Client: What chemical problem does this site pose? My target is a PPM-type phosphatase domain-containing protein, and my binder is a nanobody.

Target: MDIGFRTDKGRMRSNNEDACYVMPRDRVFVIADGVGGSNSGEIASRTAVTGIIDYVDRHPVDALKTPGQIHQYFDTCVREINFRVLENSRRFEQNRGMATTVVIAFIRKNKMYVTNVGDSRAYVYRKGRLEQITEDHTYVNSLVKAGVITEKEAESHENKNMITRAVGAEPKIESDFFIAPVMKDDIILLCTDGLYGEVKKNDIVSKLSEGKTMGDTCYDLIEMANMNGGNDNITIICLKITEDDLDE

Starting nanobody: QVQLVESGGGLVQAGDSLRLSCAASGRTFSDYFYAWFRQAPGKEREFVAAISGPGGITYYADSVRGRFTISKDNAKNTVNLRMNSLKSEDTAIYYCAAMRPNEGKLISSPVYYDYWGQGTQVTVSS

Consultant: The site mixes acidic side chains, exposed backbone and hydrophobic patches, so a binder has to satisfy polar groups while covering greasy ones. All structures and outcomes here are model predictions, untested by experiment. Numbering is sequential along each chain, with no antibody scheme, and mutations are always in the nanobody. Each mutant is compared with the parent sequence, meaning the best design so far.

Client: With phenylalanine 33 to tyrosine and serine 108 to leucine, does the nanobody hold on as well as before?

Consultant: No, its predicted hold is far weaker, with no reliable placement. In the parent, CDR1's Phe33 rests against target Tyr139, Asn159 and Met162, and CDR3's Ser108 against target Glu170. Either the added hydroxyl or the greasy bulk beside an acid could be responsible.

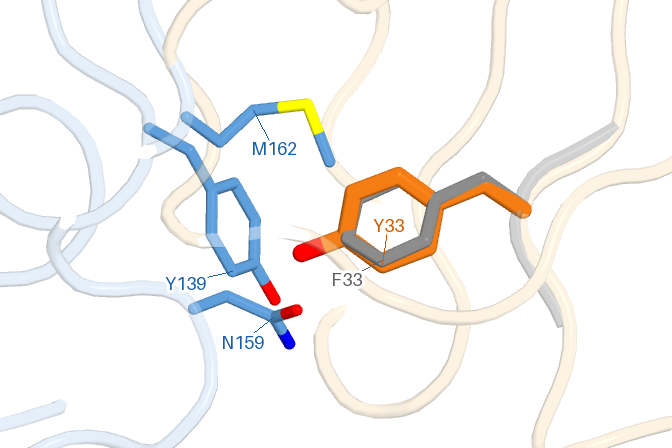
Phenylalanine 33 to tyrosine is overlaid on the parent's pose, with the old side chain gray, the new one orange, and target Tyr139, Asn159 and Met162 blue. The close-ups each come from a single predicted structure, whose polar contacts are dashed; the text goes by what most predictions agree on, which may be fewer bonds.

Client: Do tyrosine 59 to asparagine, serine 108 to glycine and tyrosine 112 to methionine damage the interface?

Consultant: Yes, predicted binding suffers badly, and the pose becomes uncertain. The mutant gives up the CDR2 ring lying against target Thr164 and a CDR3 ring grazing target Val35 and Gly36, while glycine may loosen the loop. Their effects can't be separated.

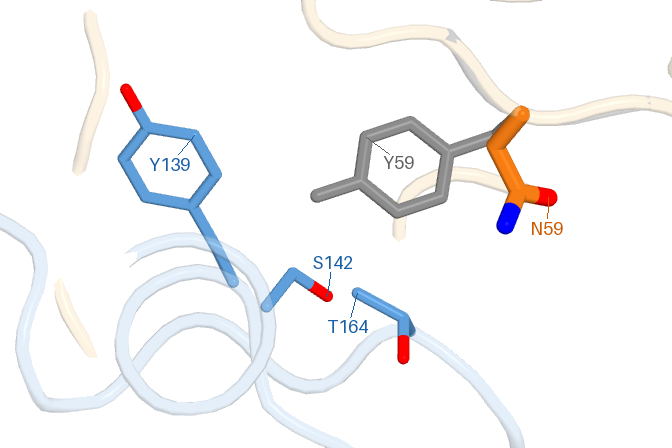
Tyrosine 59 to asparagine is overlaid on the parent's pose near target Tyr139, Ser142 and Thr164.

Client: What do serine 52 to valine, glycine 104 to tyrosine and serine 108 to arginine do to affinity?

Consultant: They lower it sharply in the prediction, leaving no trustworthy pose. The parent's Ser52 meets target Tyr139, and its Gly104 skims target Met162. Arginine might seem a good partner for target Glu170, but all these replacements add bulk, so crowding is plausible.

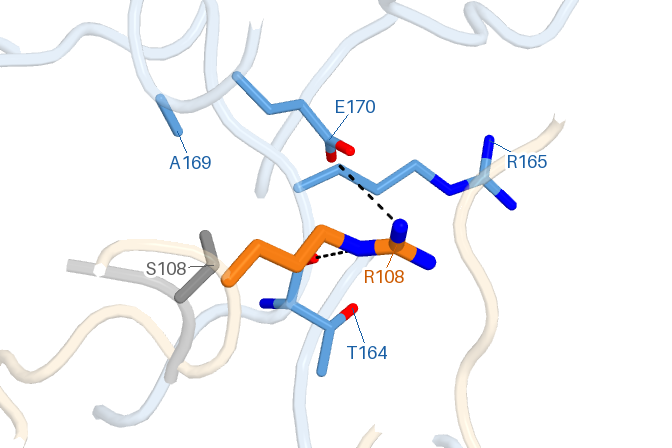
Serine 108 to arginine is shown with target Thr164, Arg165, Ala169 and Glu170.

Client: Does the mutant with serine 52 to proline and lysine 105 to arginine keep its grip?

Consultant: Yes, and it is predicted to grip better, so it becomes the parent sequence. In CDR3, Lys105 offered just a backbone hydrogen bond to target Ile163. Arg105 keeps that, forms salt bridges with target Asp33, Asp119 and Asp193, touches target Val35 and hydrogen-bonds to the target's Asn161 backbone. Its broad guanidinium group suits clustered carboxylates and probably drives the gain, though it isn't tested alone. In CDR2, Pro52 still meets target Tyr139, while Pro54 loses its backbone hydrogen bond to that residue.

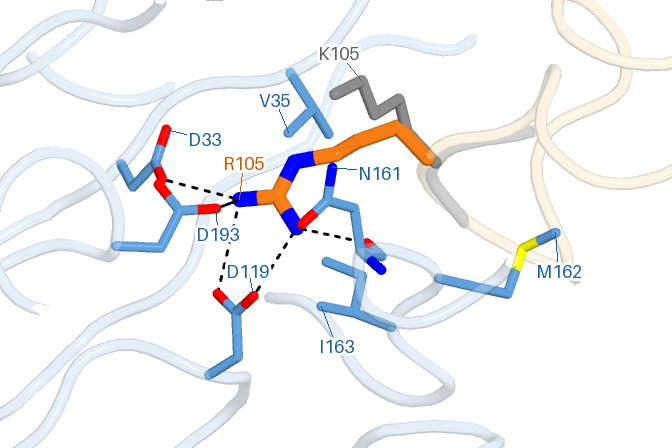
Lysine 105 to arginine is shown with target Asp33, Val35, Asp119, Asn161, Ile163 and Asp193.

Client: Is the interface harmed by glycine 104 to alanine, serine 108 to phenylalanine and valine 111 to leucine?

Consultant: Yes, binding is expected to suffer greatly, and no dependable pose emerges. These CDR3 positions only brush the target in the parent: Gly104 at Met162, Ser108 at Ala169 and Glu170, and Val111 at Arg96 and Gly97. Light contact may not mean spare room.

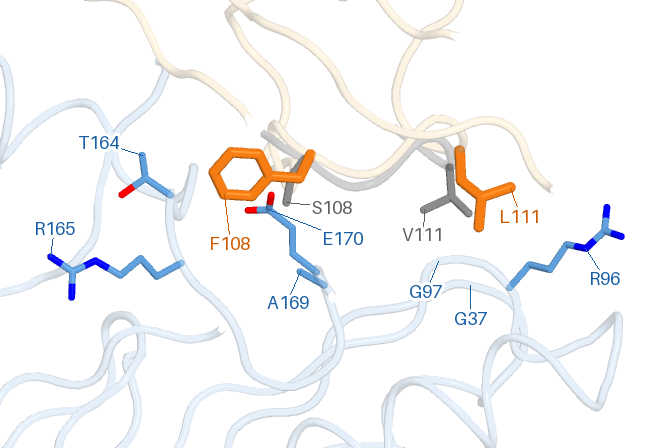
Serine 108 to phenylalanine and valine 111 to leucine are shown with target Arg96, Gly97, Ala169 and Glu170.

Client: How does affinity respond to tyrosine 34 to methionine, glycine 53 to proline and proline 54 to isoleucine?

Consultant: Predicted affinity rises, and this mutant becomes the parent sequence. Ile54 restores CDR2's backbone hydrogen bond to target Tyr139, which Pro53 grazes as glycine did. Position 34 makes no lasting target contact either way. Shifting the proline may set the loop in a more suitable shape.

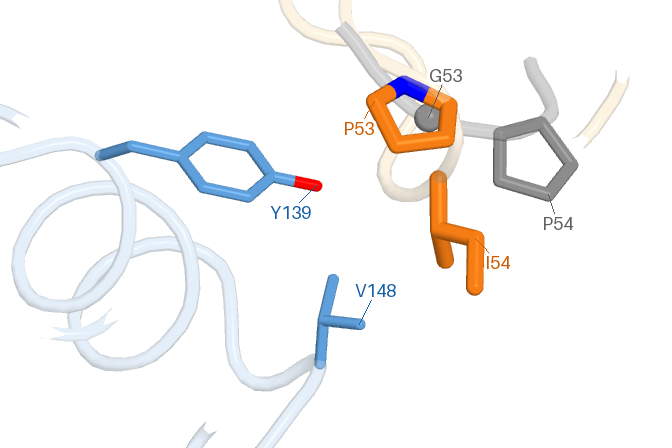
Proline 54 to isoleucine and glycine 53 to proline are shown with target Tyr139 and Val148.

Client: Does it hold on as well with tyrosine 59 to aspartate, isoleucine 107 to valine and valine 111 to glycine?

Consultant: No, the modelled hold is much weaker. Asp59 trades contact with target Thr164 for a likely repulsive position near target Glu170. Val107 still touches target Met162 but loses Thr164 and the backbone hydrogen bond to Ile163, and Gly111 loses its light contacts. The nanobody's Tyr112 settles against target Gly36, but its Ile57 leaves target Ser142 and its Asp62 no longer pairs with target Lys172.

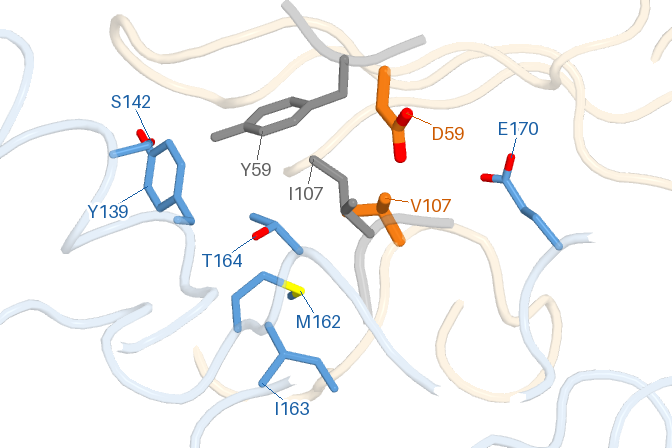
Isoleucine 107 to valine and tyrosine 59 to aspartate are shown with target Met162, Ile163, Thr164 and Glu170.

Client: Would phenylalanine 33 to serine, proline 52 to tryptophan and asparagine 102 to serine damage the interface?

Consultant: Yes, severely, according to the prediction, which finds no convincing pose. Beside target Tyr139, one ring is removed and a much larger one appears elsewhere. Serine may also be too short to replace CDR3's Asn102, which lies against target Glu158 and makes a backbone hydrogen bond with target Asn159.

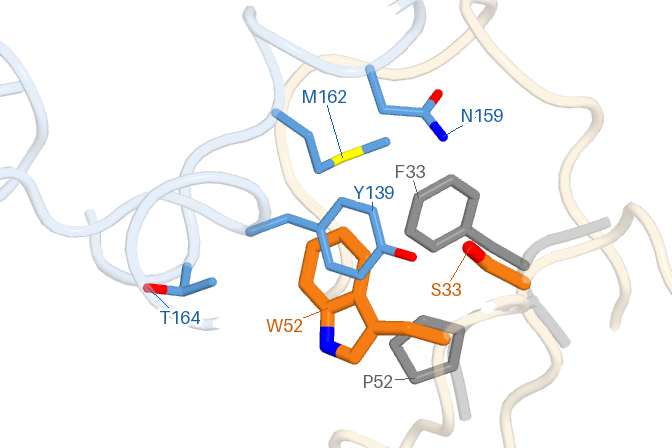
Proline 52 to tryptophan and phenylalanine 33 to serine are shown with target Tyr139, Asn159 and Met162.

Client: What happens to affinity with isoleucine 54 to phenylalanine and asparagine 102 to serine?

Consultant: Computed affinity falls steeply, and the placement is again unreliable. The parent uses these positions for backbone hydrogen bonds with target Tyr139 and Asn159. Such bonds depend on loop shape, which either side chain could disturb.

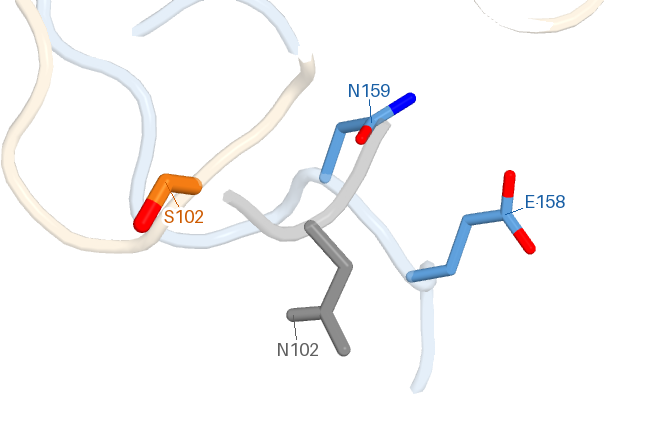
Asparagine 102 to serine is shown with target Glu158 and Asn159.

Client: Does the grip survive arginine 100 to lysine, asparagine 102 to serine and serine 108 to glycine?

Consultant: No, it is predicted to be far weaker, without a settled pose. CDR3's Arg100 has no regular target contact, and lysine keeps its charge. That makes the other mutations, beside target Asn159 and Glu170, likelier suspects, although Arg100 could support the loop internally.

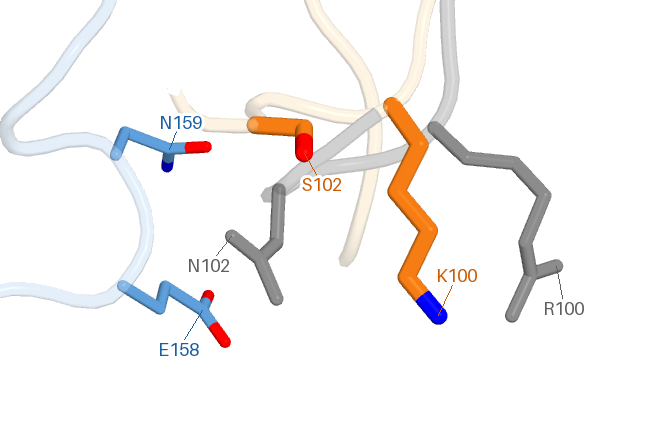
Asparagine 102 to serine and arginine 100 to lysine are overlaid on the parent's pose near target Glu158 and Asn159.

Client: Does proline 53 to alanine hurt the interface?

Consultant: Yes, predicted binding suffers. The faint contact with target Tyr139 disappears. Because this mutation comes alone, it supports a role for Pro53 itself, perhaps in stiffening CDR2.

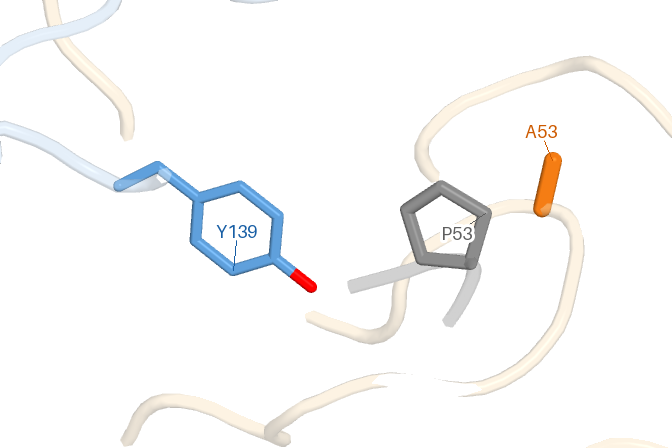
Proline 53 to alanine is shown with target Tyr139.

Client: What do proline 101 to isoleucine, leucine 106 to alanine and serine 108 to asparagine do to affinity?

Consultant: Expected affinity drops a long way, and the pose is left in doubt. Alanine probably can't cover target Ile163 and Ala166 as Leu106 does. CDR3 also loses a rigid proline near target Glu158 and Asn159, and gains bulk near target Glu170.

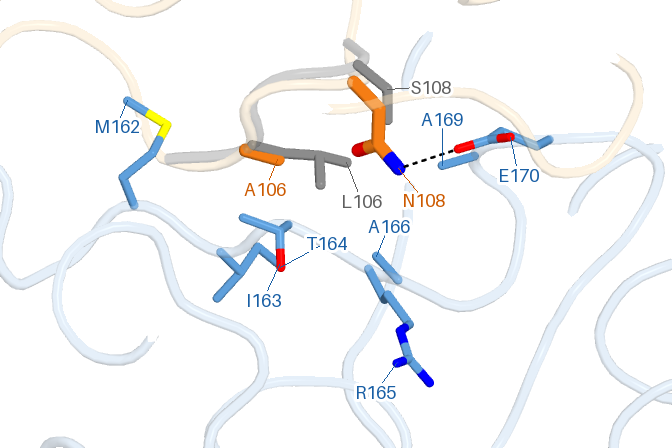
Leucine 106 to alanine and serine 108 to asparagine are shown with target Ile163, Ala166, Ala169 and Glu170.

Client: Does the aspartate 114 to asparagine mutant hold on as well as its parent?

Consultant: Yes, even better in the prediction, and it becomes the parent sequence. Neither residue at this CDR3 position keeps contact with the target, though the nanobody's Ser108 now sits more firmly against target Glu170. Shedding a negative charge may help at an acidic site, but the contacts don't establish why.

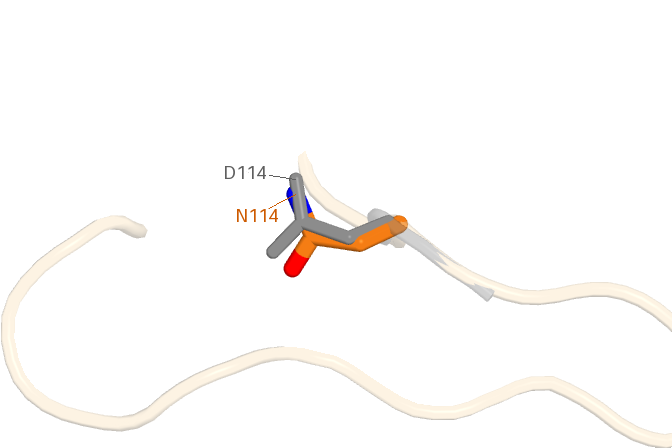
Aspartate 114 to asparagine is shown, with no target residue close enough to draw.

Client: Is the interface damaged by leucine 106 to valine and tyrosine 112 to phenylalanine?

Consultant: Yes, binding is predicted to weaken. Val106 still meets target Ile163 and Ala166, but Phe112 loses tyrosine's hydrogen bond to the target's Gly36 backbone, so the missing hydroxyl is a plausible cause. New contacts don't compensate: the nanobody's Arg105 and Val111 settle against target Asn161 and Gly97, and its Ser108 hydrogen-bonds to target Glu170.

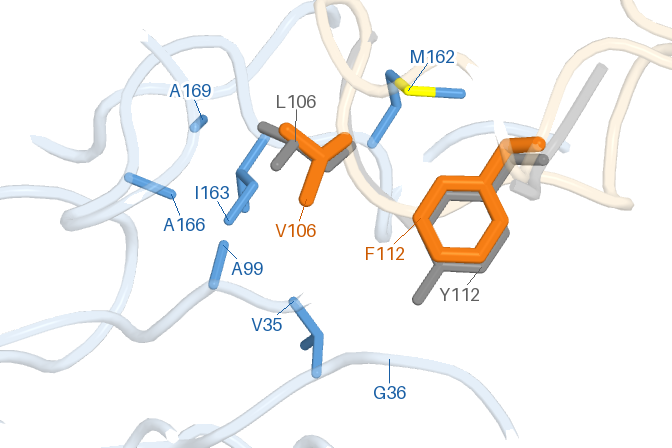
Leucine 106 to valine and tyrosine 112 to phenylalanine are shown with target Val35, Gly36, Ile163 and Ala166.

Client: How does proline 101 to leucine affect affinity?

Consultant: It lowers the predicted affinity. Both residues just skim target Glu158 and Asn159, so the contacts don't explain it. Proline may help keep CDR3 in shape.

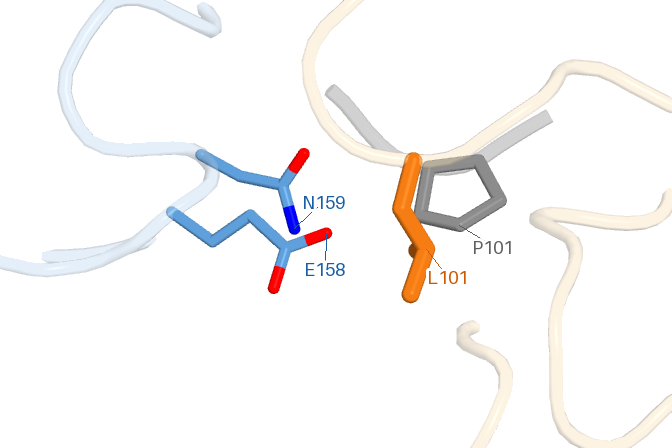
Proline 101 to leucine is shown with target Glu158 and Asn159.

Client: With phenylalanine 33 to leucine, does the nanobody hold on as well?

Consultant: No, its computed hold is far weaker. Leucine keeps target Met162 but loses Tyr139 and Asn159. The nanobody's Tyr59 picks up target Tyr139, yet its Ile54 backbone hydrogen bond and Asp62 salt bridge both go. Hydrophobicity alone seems insufficient, and the flat ring probably spans this patch better.

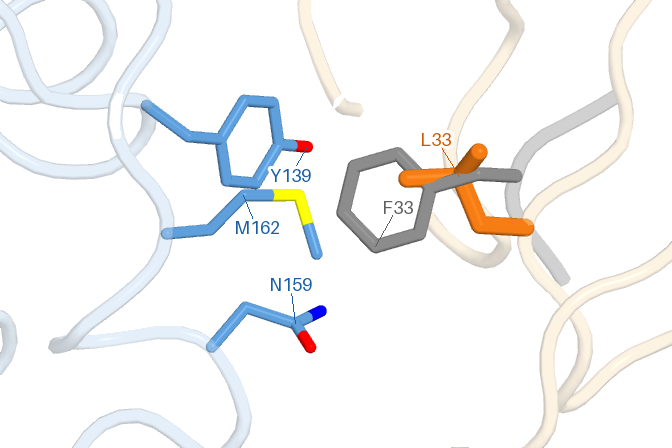
Phenylalanine 33 to leucine is shown with target Tyr139, Asn159 and Met162.

Client: Do isoleucine 54 to tryptophan, serine 108 to threonine and valine 111 to asparagine harm the interface?

Consultant: Yes, predicted binding suffers heavily. Trp54 loses the backbone hydrogen bond to target Tyr139, Thr108 only grazes target Ala169 and Glu170, and the nanobody's Ile107 loses its backbone bond to target Ile163. Asn111 gains a hydrogen bond to the target's Arg96 backbone and Tyr59 reaches target Tyr139, but these apparently can't offset the losses.

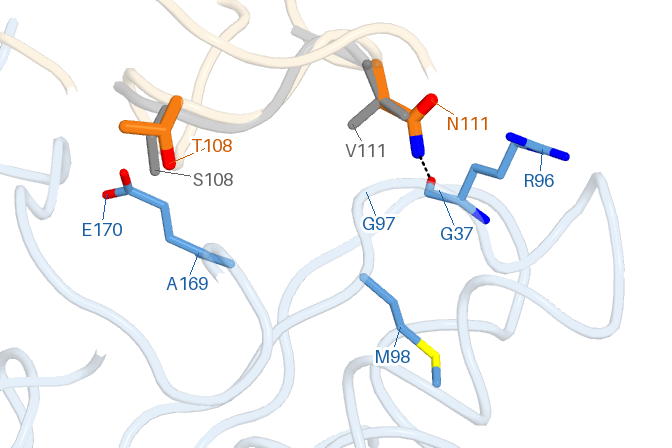
Valine 111 to asparagine and serine 108 to threonine are shown with target Arg96, Gly97, Ala169 and Glu170.

Client: Which design comes out best overall?

Consultant: The one carrying tyrosine 34 to methionine, serine 52 to proline, glycine 53 to proline, proline 54 to isoleucine, lysine 105 to arginine and aspartate 114 to asparagine. It is predicted to bind far better than the start, and its modelled interface is confident.

Final nanobody: QVQLVESGGGLVQAGDSLRLSCAASGRTFSDYFMAWFRQAPGKEREFVAAIPPIGGITYYADSVRGRFTISKDNAKNTVNLRMNSLKSEDTAIYYCAAMRPNEGRLISSPVYYNYWGQGTQVTVSS

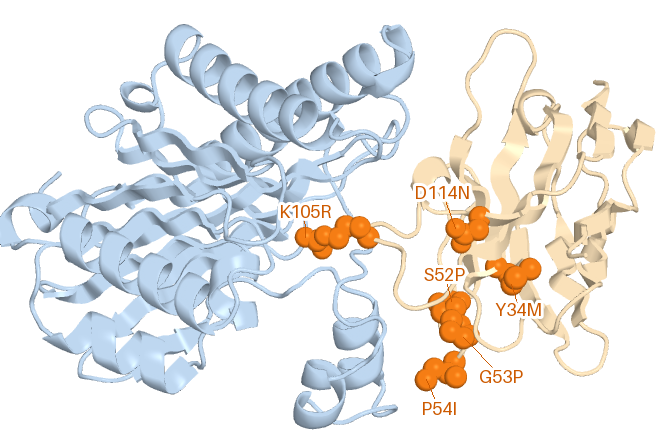
The final complex shows the target in pale blue and the nanobody in pale orange, with side chains that differ from the start as orange spheres.

Client: So what does this target want from a binder?

Consultant: The predictions favor arginine at nanobody position 105, reaching the target's Asp33, Asp119 and Asp193. Beside it, hydrophobic Leu106 and Ile107 cover the target's Met162 to Ala166 stretch, with backbone pairing to target Ile163. Around target Tyr139, they favor phenylalanine at 33 and a CDR2 with Pro52, Pro53 and Ile54. Keep the nanobody's Pro101 and a neutral asparagine at 114, along with Tyr59 against target Thr164, Asp62 paired with target Lys172, and Tyr112 bonded to target Gly36.

They argue against shrinking Phe33 or removing the prolines at 53 and 101. Large aromatics at 52 or 54, an acid at 59, and replacements for Asn102 or Ser108 also look risky, though those appear only alongside other mutations.